Engineer: The surface this nanobody covers on its target, coenzyme PQQ synthesis protein D (PqqD) from Pelotomaculum, combines an acidic helix with a neighbouring strand.

The target sequence is: MYKELKDIYHYFPIMIPIYWMEDEKMGQIVISLEDRGRMILDKDASTVWKELDGYSTVSRIIETTGISEDEVISILEELAEQELIVLKTLDARIWKSEGK

The starting nanobody is: QVQLQESGGGLVQAGGSLRLSCAASGRPISLYTMGWFRQAPGKEREFVAAISSSDGSTNYADSVKGRFTISRDNAKNTVYLQMNSLKPEDTAVYYCAARRHVSPDNDYGYWGQGTQVTVSS

The two are predicted to dock like this:
């Protein structure tokens, strides 16, 4: 059994299945929610969002975006608070993938 | 989460000056667009000034342009509002706010408890 890692850097941020688009004039992601209207991501949050491929850890996202650790974590916490992502450990991802 | 605490309010005569401070904790203010709002008794809260996280650009309500200056000191994790040429109409509770990274319709989501500014004639 794979042991859960306690470090947030090894978690995988996973988008919920939801409609979103990029407003190319502003460079911002807009997420449309049936029950809550729309949510707008600021520039840095939009950059992080576009790196959420379901297979990148928090550590990889920090490296790839070049956005500071503190800012990436703050962004991911806000996204999770708004129920736009979930954070999964490697163990949880492997178990579900193998069970499909 | 960022937590905000205002200070520097008080009683001042018309034409005077006052500097408000907003000390932040939990997260660096450089991550957020920071703003000042005010609410006079019986009125809706209104925008006063903002400073952008991305390029440091500033924006002001027409009623305060040329009199108020927003600034920040990232090393002290503090945002300031310098208020000059104060008028009785500036009397209000002043709130510091931080814009969330994720928000509906560009709303500010983090707020301080406010500091009272009273301008006597």
């Amino acid at each position: 059994m794979y042991k859960e890692l306690k470090d947030i850097y090894h978690y995988f941020p996973i988008m919920i299945p939801i409609y979103w688009m990029e407003d190319e004039k502003m460079g911002q992601i807009v997420i449309s929610l049936e029950d809550r209207g729309r949510m707008i991501l600021d520039k840095d949050a939009s950059t992080v969002w576009k790196e959420l491929d379901g297979y990148s850890t928090v550590s990889r996202i920090i490296e790839t975006t070049g956005i500071s650790e503190d800012e990436v974590i703050s962004i991911l916490e806000e996204l999770a608070e708004q129920e736009l992502i979930v954070l999964k450990t490697l163990d949880a991802r492997i178990w579900k993938s193998e069970g499909k | 989460q960022v937590q905000l605490q205002e200070s520097g309010g008080g009683l001042v005569q018309a034409g005077g000056s006052l500097r408000l401070s907003c000390a932040a904790s939990g997260r660096p203010i450089s991550l957020y667009t920071m703003g000042w709002f005010r609410q006079a008794p019986g009125k809706e809260r209104e925008f006063v000034a903002a400073i952008s996280s991305s390029d440091g650009s500033t924006n002001y309500a027409d009623s305060v342009k040329g009199r108020f200056t927003i600034s920040r000191d990232n090393a002290k994790n503090t945002v300031y509002l310098q208020m000059n040429s104060l008028k009785p109409e500036d009397t209000a509770v002043y709130y510091c706010a931080a814009r969330r990274h994720v928000s509906p319709d560009n709303d500010y989501g983090y707020w301080g408890q406010g500091t009272q500014v009273t301008v006597s004639s």

Analyst: Every structure and binding outcome here comes from computation, not measurement. Numbering runs sequentially along each chain, without an antibody scheme. Each variant is made from the baseline, the best design so far.

Engineer: In the binder's CDR1, Tyr32 hydrogen-bonds to target Ser74, and in CDR3, Ser103 pairs backbones with target Ile40. Is Tyr32 to Asn with Ser103 to Met a gain-of-affinity change?

Analyst: No, it reduces predicted affinity. Met103 keeps the pairing and rests against target Ile40 and Asp42, but Asn32 loses the Ser74 bond, which may outweigh the added packing.

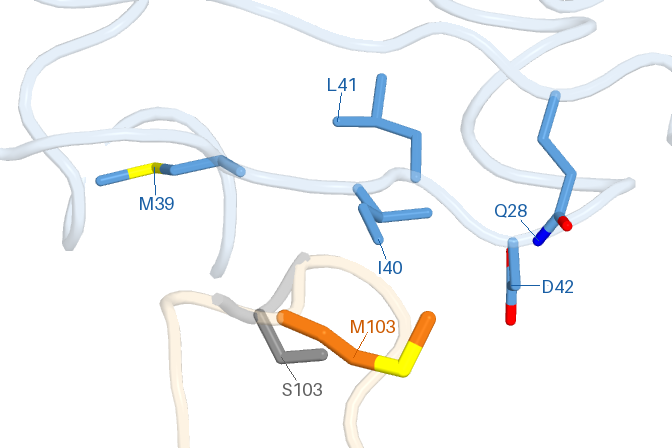
Ser103 to Met near target Ile40 and Asp42, with the old side chain gray, the new one orange and target residues blue. Throughout, dashed lines are the polar contacts of just the one model drawn; the discussion ignores those that don't recur across predictions.

Engineer: CDR3's His101 hydrogen-bonds to target Asp42 and Glu78 and nestles against Glu71, Ser74 and Ile75. Does His101 to Arg reduce affinity?

Analyst: Yes, modelled affinity decreases. Arginine forms salt bridges with target Asp42 and Asp44 but stops packing against Glu71, Ser74 and Glu78. Fit apparently matters more here than complementary charge.

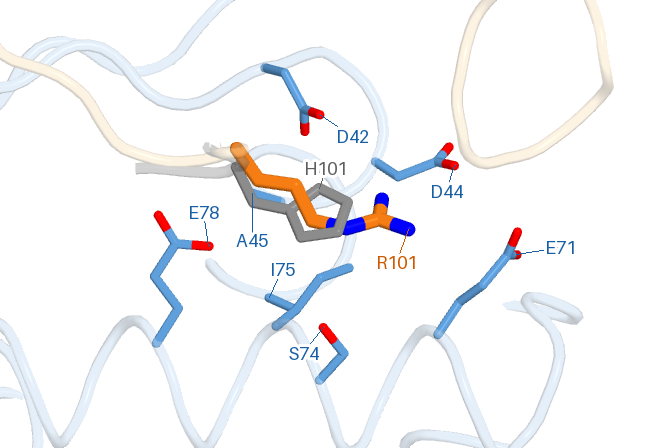
His101 to Arg among target Asp42, Asp44, Glu71 and Glu78.

Engineer: Binder Arg100 forms a salt bridge with target Glu81. How does Arg100 to Asp, with Tyr32 to Val at the Ser74 contact, affect the bound state?

Analyst: It is predicted to be destabilised. Val32 has no lasting contact, and Asp100 trades the bridge for a place beside target Glu78, where like charges probably repel.

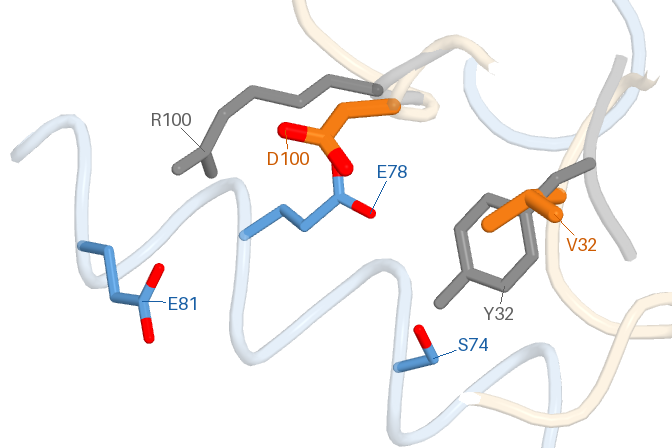
Arg100 to Asp and Tyr32 to Val, with target Ser74, Glu78 and Glu81.

Engineer: Binder Val102 sits against target Met39, Leu41, Glu78 and Leu79, while CDR3's Tyr110 hydrogen-bonds to Glu78. Would Val102 to Arg with Tyr110 to Lys help or hurt?

Analyst: Hurt badly, in the prediction, and the binder cannot be placed reliably. Burying a charge among hydrophobic residues is a plausible cause, though neither mutation is isolated.

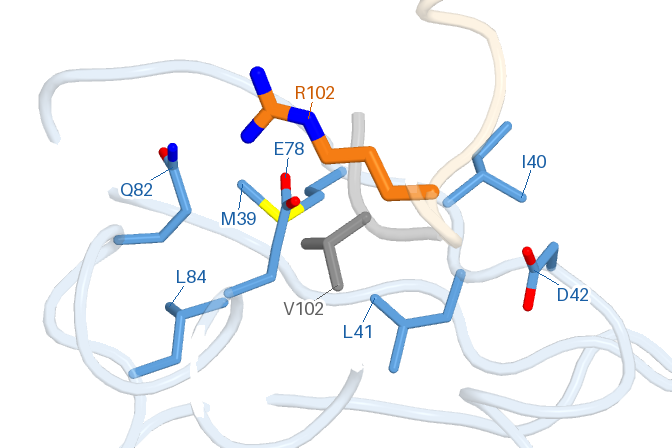
Val102 to Arg near target Met39, Leu41 and Glu78.

Engineer: CDR1's Leu31 touches target Asp70 and Glu71. Is Leu31 to Phe, with Arg100 to Gly at the Glu81 bridge, a gain-of-affinity change?

Analyst: Yes, predicted affinity improves, and both enter the baseline. Phe31 lies against target Asp70 and Ser74, while Gly100 only grazes Glu78. Binder His101 gains a hydrogen bond to target Glu71, and binder Asp105 pairs backbones with target Arg38. The ring may cover the helix better while glycine lets CDR3 settle.

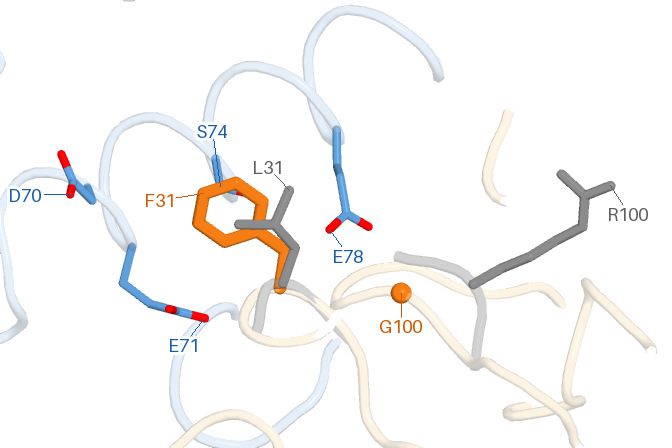
Leu31 to Phe and Arg100 to Gly, old binder overlaid on the new pose, with target Asp70, Ser74 and Glu78.

Engineer: Binder Ser30 brushes target Glu71, Pro104 touches target Met39, and Tyr108 has no stable partner. Do Ser30 to Lys, Pro104 to Leu and Tyr108 to Phe reduce affinity?

Analyst: No, computed affinity increases, and all three carry forward. Lys30 forms a salt bridge with target Asp70, and Leu104 spreads over target Gly37, Arg38 and Met39. Either could explain the gain, while Phe108 stays unengaged.

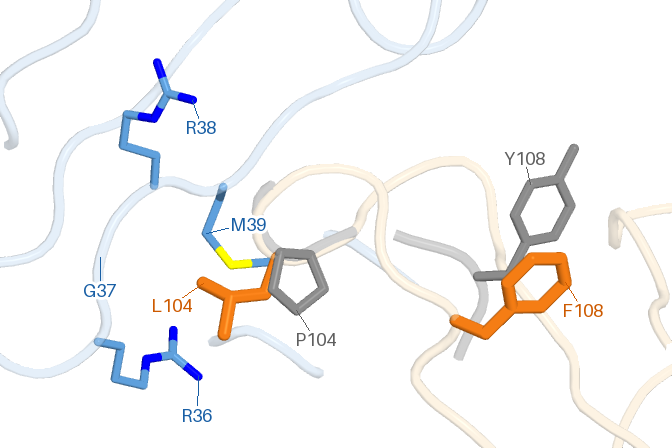
Pro104 to Leu and Tyr108 to Phe, with target Arg36 through Met39.

Engineer: CDR1's Arg27 now bridges to target Glu77 and Glu81, Phe31 covers target Asp70, Glu71 and Ser74, and CDR3's Asn106 touches target Ile40. What do Arg27 to Tyr, Phe31 to Tyr and Asn106 to Val do to the bound state?

Analyst: The modelled complex is greatly destabilised, with no trustworthy arrangement to inspect. Removing a positive charge beside the acidic helix may contribute.

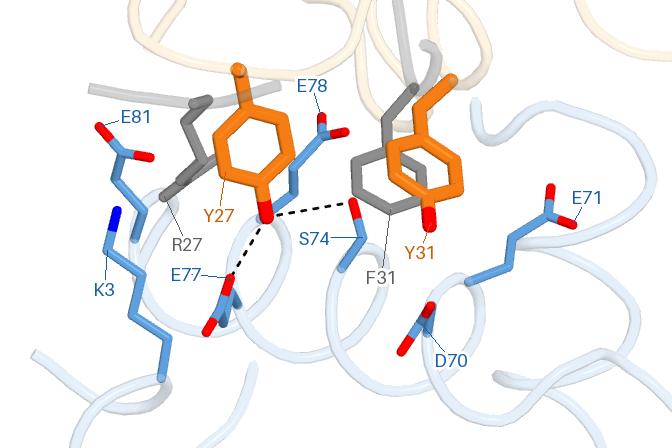
Phe31 to Tyr and Arg27 to Tyr, with target Asp70, Ser74, Glu77 and Glu81.

Engineer: Binder Thr33 and Arg99 make no consistent target contact, while Leu104 covers the strand. Would Thr33 to Asp, Arg99 to Leu and Leu104 to Pro help or hurt?

Analyst: They are predicted to hurt. Proline only skims target Arg38 and Met39, suggesting that leucine's packing matters, although the other mutations could contribute.

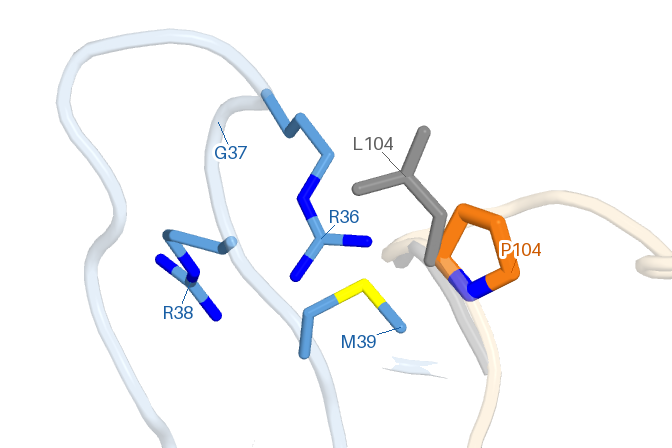
Leu104 to Pro beside target Gly37, Arg38 and Met39.

Engineer: Is Thr33 to Asp alone, at that noncontacting CDR1 position, a gain-of-affinity mutation?

Analyst: Yes, predicted affinity improves, and Asp33 joins the baseline. It still has no steady partner, and binder Arg27 loses its bridge to target Glu77, so the contacts don't explain the gain. The previous setback therefore probably comes from position 99, 104 or both.

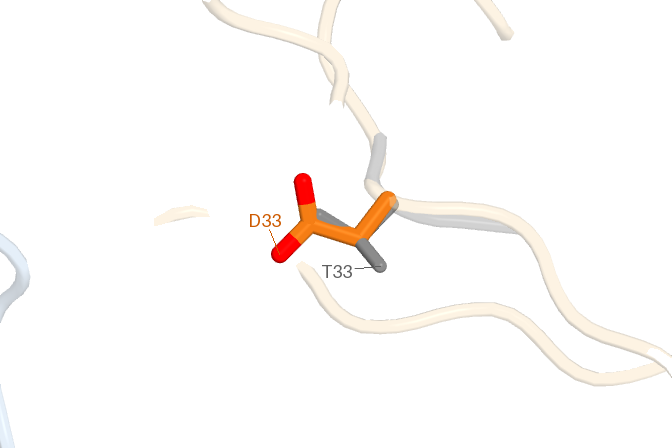
Thr33 to Asp, with no target residue near enough to draw.

Engineer: Binder Val102 touches target Leu41 and Leu79, and its backbone hydrogen-bonds to Glu78. Does Val102 to Tyr reduce affinity?

Analyst: Yes, expected affinity falls sharply. Tyrosine contacts target Met39, Leu41, Glu78 and Gln82 but loses Leu79 and the backbone bond, while binder His101 lets go of target Glu71. The ring seems too bulky to seat the loop properly.

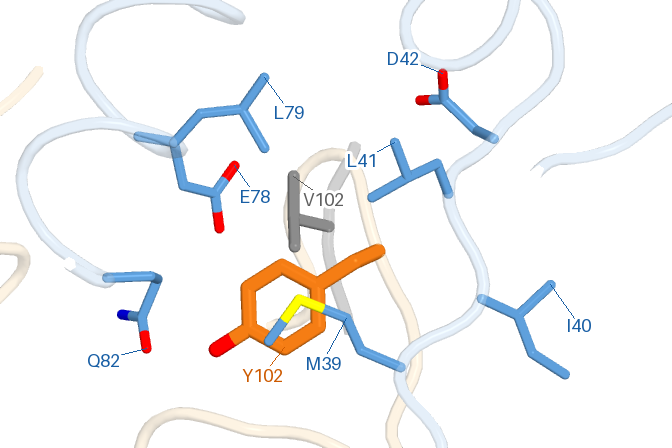
Val102 to Tyr among target Met39, Leu41, Leu79 and Gln82.

Engineer: Binder Asp105 holds target Arg38 by backbone pairing and a salt bridge, and Phe31 spans target Asp70, Glu71 and Ser74. How do Phe31 to Leu and Asp105 to Ser affect the bound state?

Analyst: It is strongly destabilised in the prediction. Leu31 reaches only Glu71, and Ser105 keeps the pairing without the bridge. Both losses plausibly count.

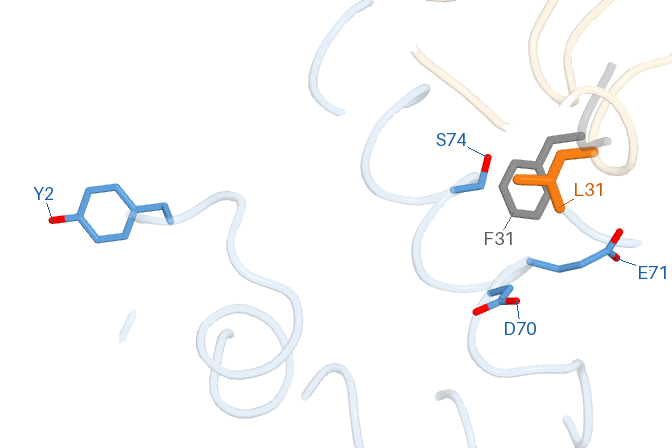
Phe31 to Leu beside target Asp70, Glu71 and Ser74.

Engineer: Would Phe31 to Gln, His101 to Tyr and Val102 to Leu help or hurt? The old residues touch, respectively, the target's helix, its Asp42 and Ile75, and its Leu41 and Leu79.

Analyst: They are expected to hurt severely. No dependable binding geometry emerges, so crowding by the larger CDR3 side chains is only a guess.

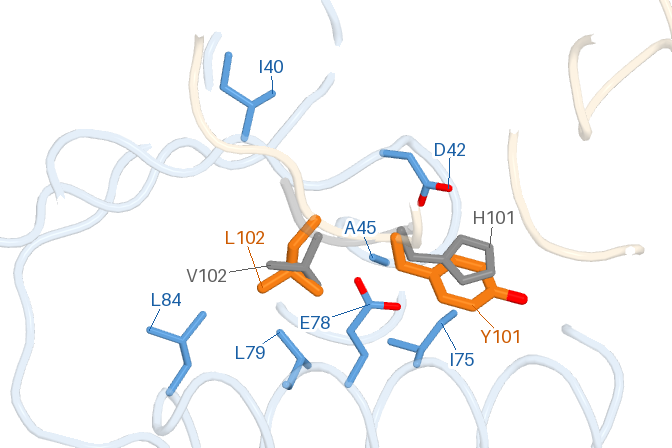
His101 to Tyr and Val102 to Leu, with target Asp42, Ile75 and Leu79.

Engineer: Take Phe31 to His and His101 to Lys at those same contacts, plus Asn106 to Val beside target Ile40. Is that a gain-of-affinity variant?

Analyst: No, computed affinity drops steeply, and the binder's placement is uncertain. Lysine, like arginine, may be unable to reproduce the compact fit and hydrogen bonding of His101.

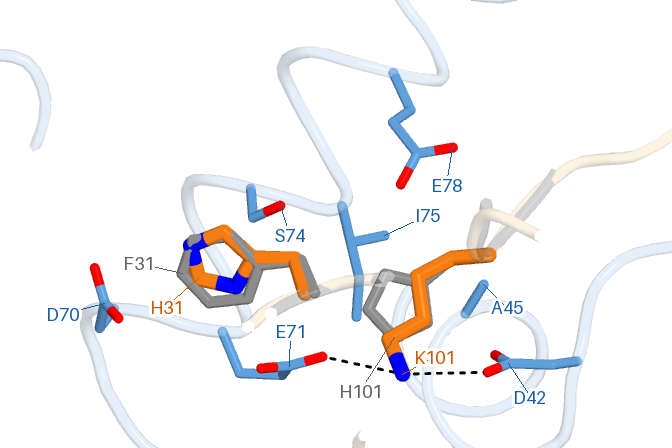
His101 to Lys and Phe31 to His, with target Asp42, Asp70 and Glu71.

Engineer: Binder Arg27 bridges to target Glu81, Phe31 covers the helix, and Ser103 pairs with target Ile40. Do Arg27 to Met, Phe31 to Gln and Ser103 to Ile reduce affinity?

Analyst: Yes, predicted affinity decreases greatly, leaving no reliable contacts to read. Giving up both a charge and an aromatic ring may loosen CDR1's hold.

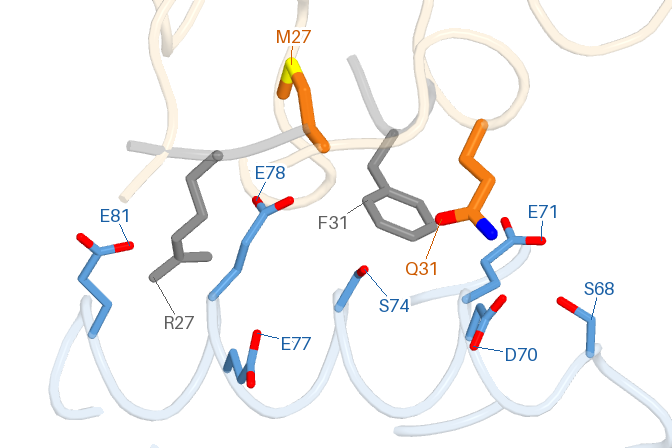
Phe31 to Gln and Arg27 to Met, with target Asp70, Ser74 and Glu81.

Engineer: Binder Phe31 and His101 both touch target Glu71, and Leu104 lies along the strand. What is the impact of Phe31 to Leu, His101 to Val and Leu104 to Arg on the bound state?

Analyst: The computed complex is much less stable. Leu31 retains only Glu71, and Val101 keeps backbone pairing with target Asp42 but cannot make histidine's side-chain bonds. Arg104 hydrogen-bonds to the backbone of target Arg36, bringing like charges together. Lost contacts and repulsion probably add up.

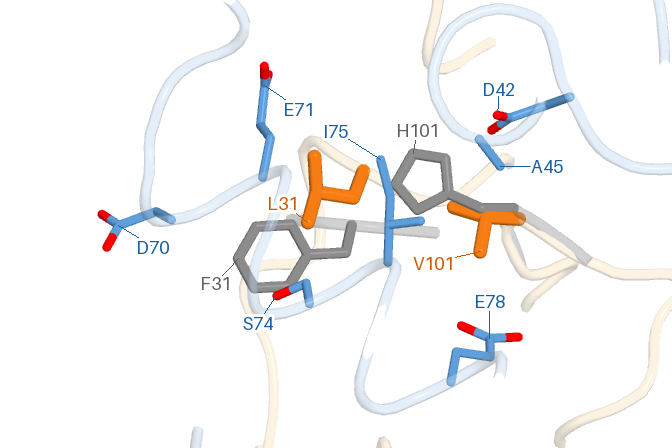
His101 to Val and Phe31 to Leu, with target Asp42, Glu71 and Ile75.

Engineer: Binder Gly100 hardly reaches target Glu78. Would Gly100 to Glu help or hurt?

Analyst: Hurt, by a large predicted margin, with no convincing docked arrangement. Repulsion from target Glu78 and Glu81 would fit the earlier aspartate result, and losing glycine's flexibility may matter too.

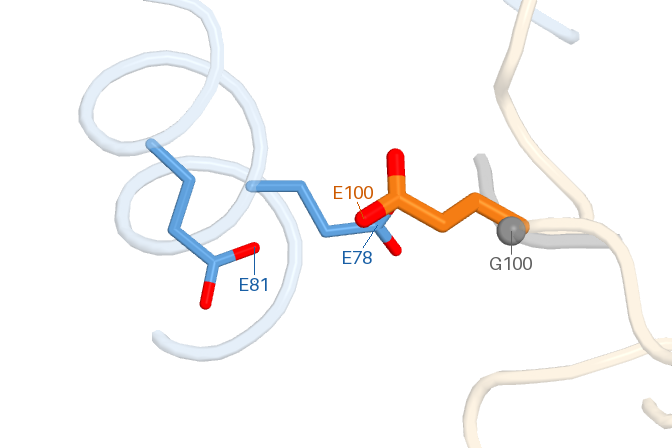
Gly100 to Glu, overlaid on the baseline pose, with target Glu78 and Glu81.

Engineer: CDR1's Gly26 and Pro28 have no regular target partners. Is Gly26 to Asn with Pro28 to Met a gain-of-affinity change?

Analyst: No, predicted affinity is about unchanged, so the baseline stays. Met28 just brushes target Asp70. Binder Lys30 loses its bridge and His101 its hold on target Glu71, but new hydrogen bonds to target Ser74 and Glu78 may compensate.

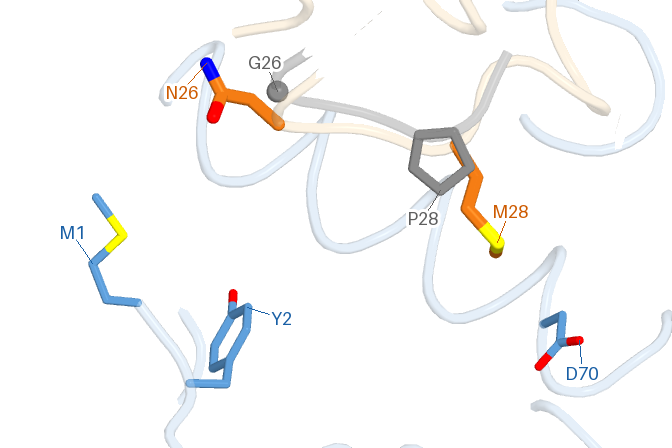
Pro28 to Met and Gly26 to Asn, with target Met1, Tyr2 and Asp70.

Engineer: Binder Lys30 and Phe31 both engage target Asp70, and Gly100 skims target Glu78. Do Lys30 to Trp, Phe31 to Asn and Gly100 to Ala reduce affinity?

Analyst: Yes, modelled affinity is far lower. Trp30 finds no stable partner, Asn31 touches only target Glu71, and Ala100 adds little contact. The loss of CDR1's bridge and ring is a likely contributor.

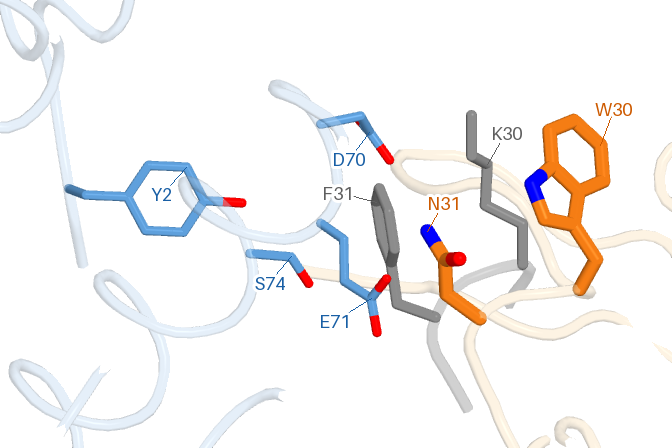
Phe31 to Asn and Lys30 to Trp, with target Asp70, Glu71 and Ser74.

Engineer: Binder Tyr32 and Gly100 each make only glancing contact with target Glu78. How do Tyr32 to His and Gly100 to Ser affect the bound state?

Analyst: It is predicted to be heavily destabilised. Both new residues remain peripheral, yet binder Lys30 loses its bridge to target Asp70 and His101 loses target Glu71. A shift in the loops may be responsible.

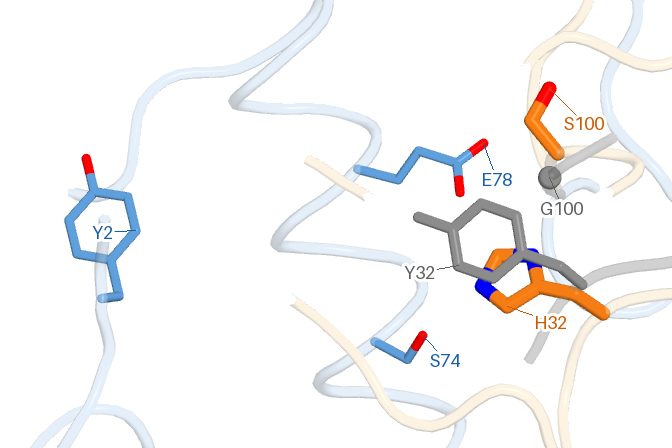
Tyr32 to His and Gly100 to Ser, with target Ser74 and Glu78.

Engineer: Which design comes out best overall?

Analyst: The one carrying Ser30 to Lys, Leu31 to Phe, Thr33 to Asp, Arg100 to Gly, Pro104 to Leu and Tyr108 to Phe. It is predicted to bind far better than the start, with a confidently modelled interface.

Its sequence is: QVQLQESGGGLVQAGGSLRLSCAASGRPIKFYDMGWFRQAPGKEREFVAAISSSDGSTNYADSVKGRFTISRDNAKNTVYLQMNSLKPEDTAVYYCAARGHVSLDNDFGYWGQGTQVTVSS

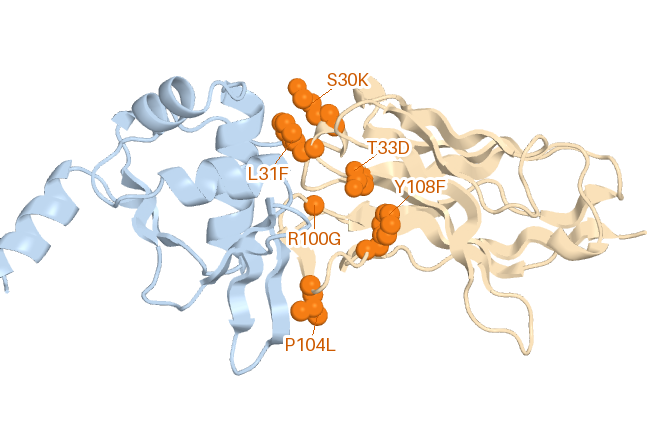
The final complex, with the target pale blue, the binder pale orange and side chains that differ from the start as orange spheres.

Engineer: What does this target want from a binder?

Analyst: The predictions favour a CDR3 that pairs its backbone with the target's, from binder positions 101, 103 and 105 to target Asp42, Ile40 and Arg38. They prefer histidine at 101, between target Asp42 and the helix, and a small hydrophobic valine at 102, against target Leu41 and Leu79. Single mutations support both choices.

Evidence from combined mutations favours leucine at binder position 104 to cover the strand, aspartate at 105 opposite target Arg38, and glycine at 100. In CDR1, it favours Phe31 on the helix, flanked by positive Lys30 and Arg27 facing target Asp70 and Glu81. Binder Asp33 helps on its own, for no visible reason.

The predictions argue against acid at binder position 100, bulk at 102, and giving up His101 or Phe31. Even on this acidic surface, they reward positive charge only where the close packing survives.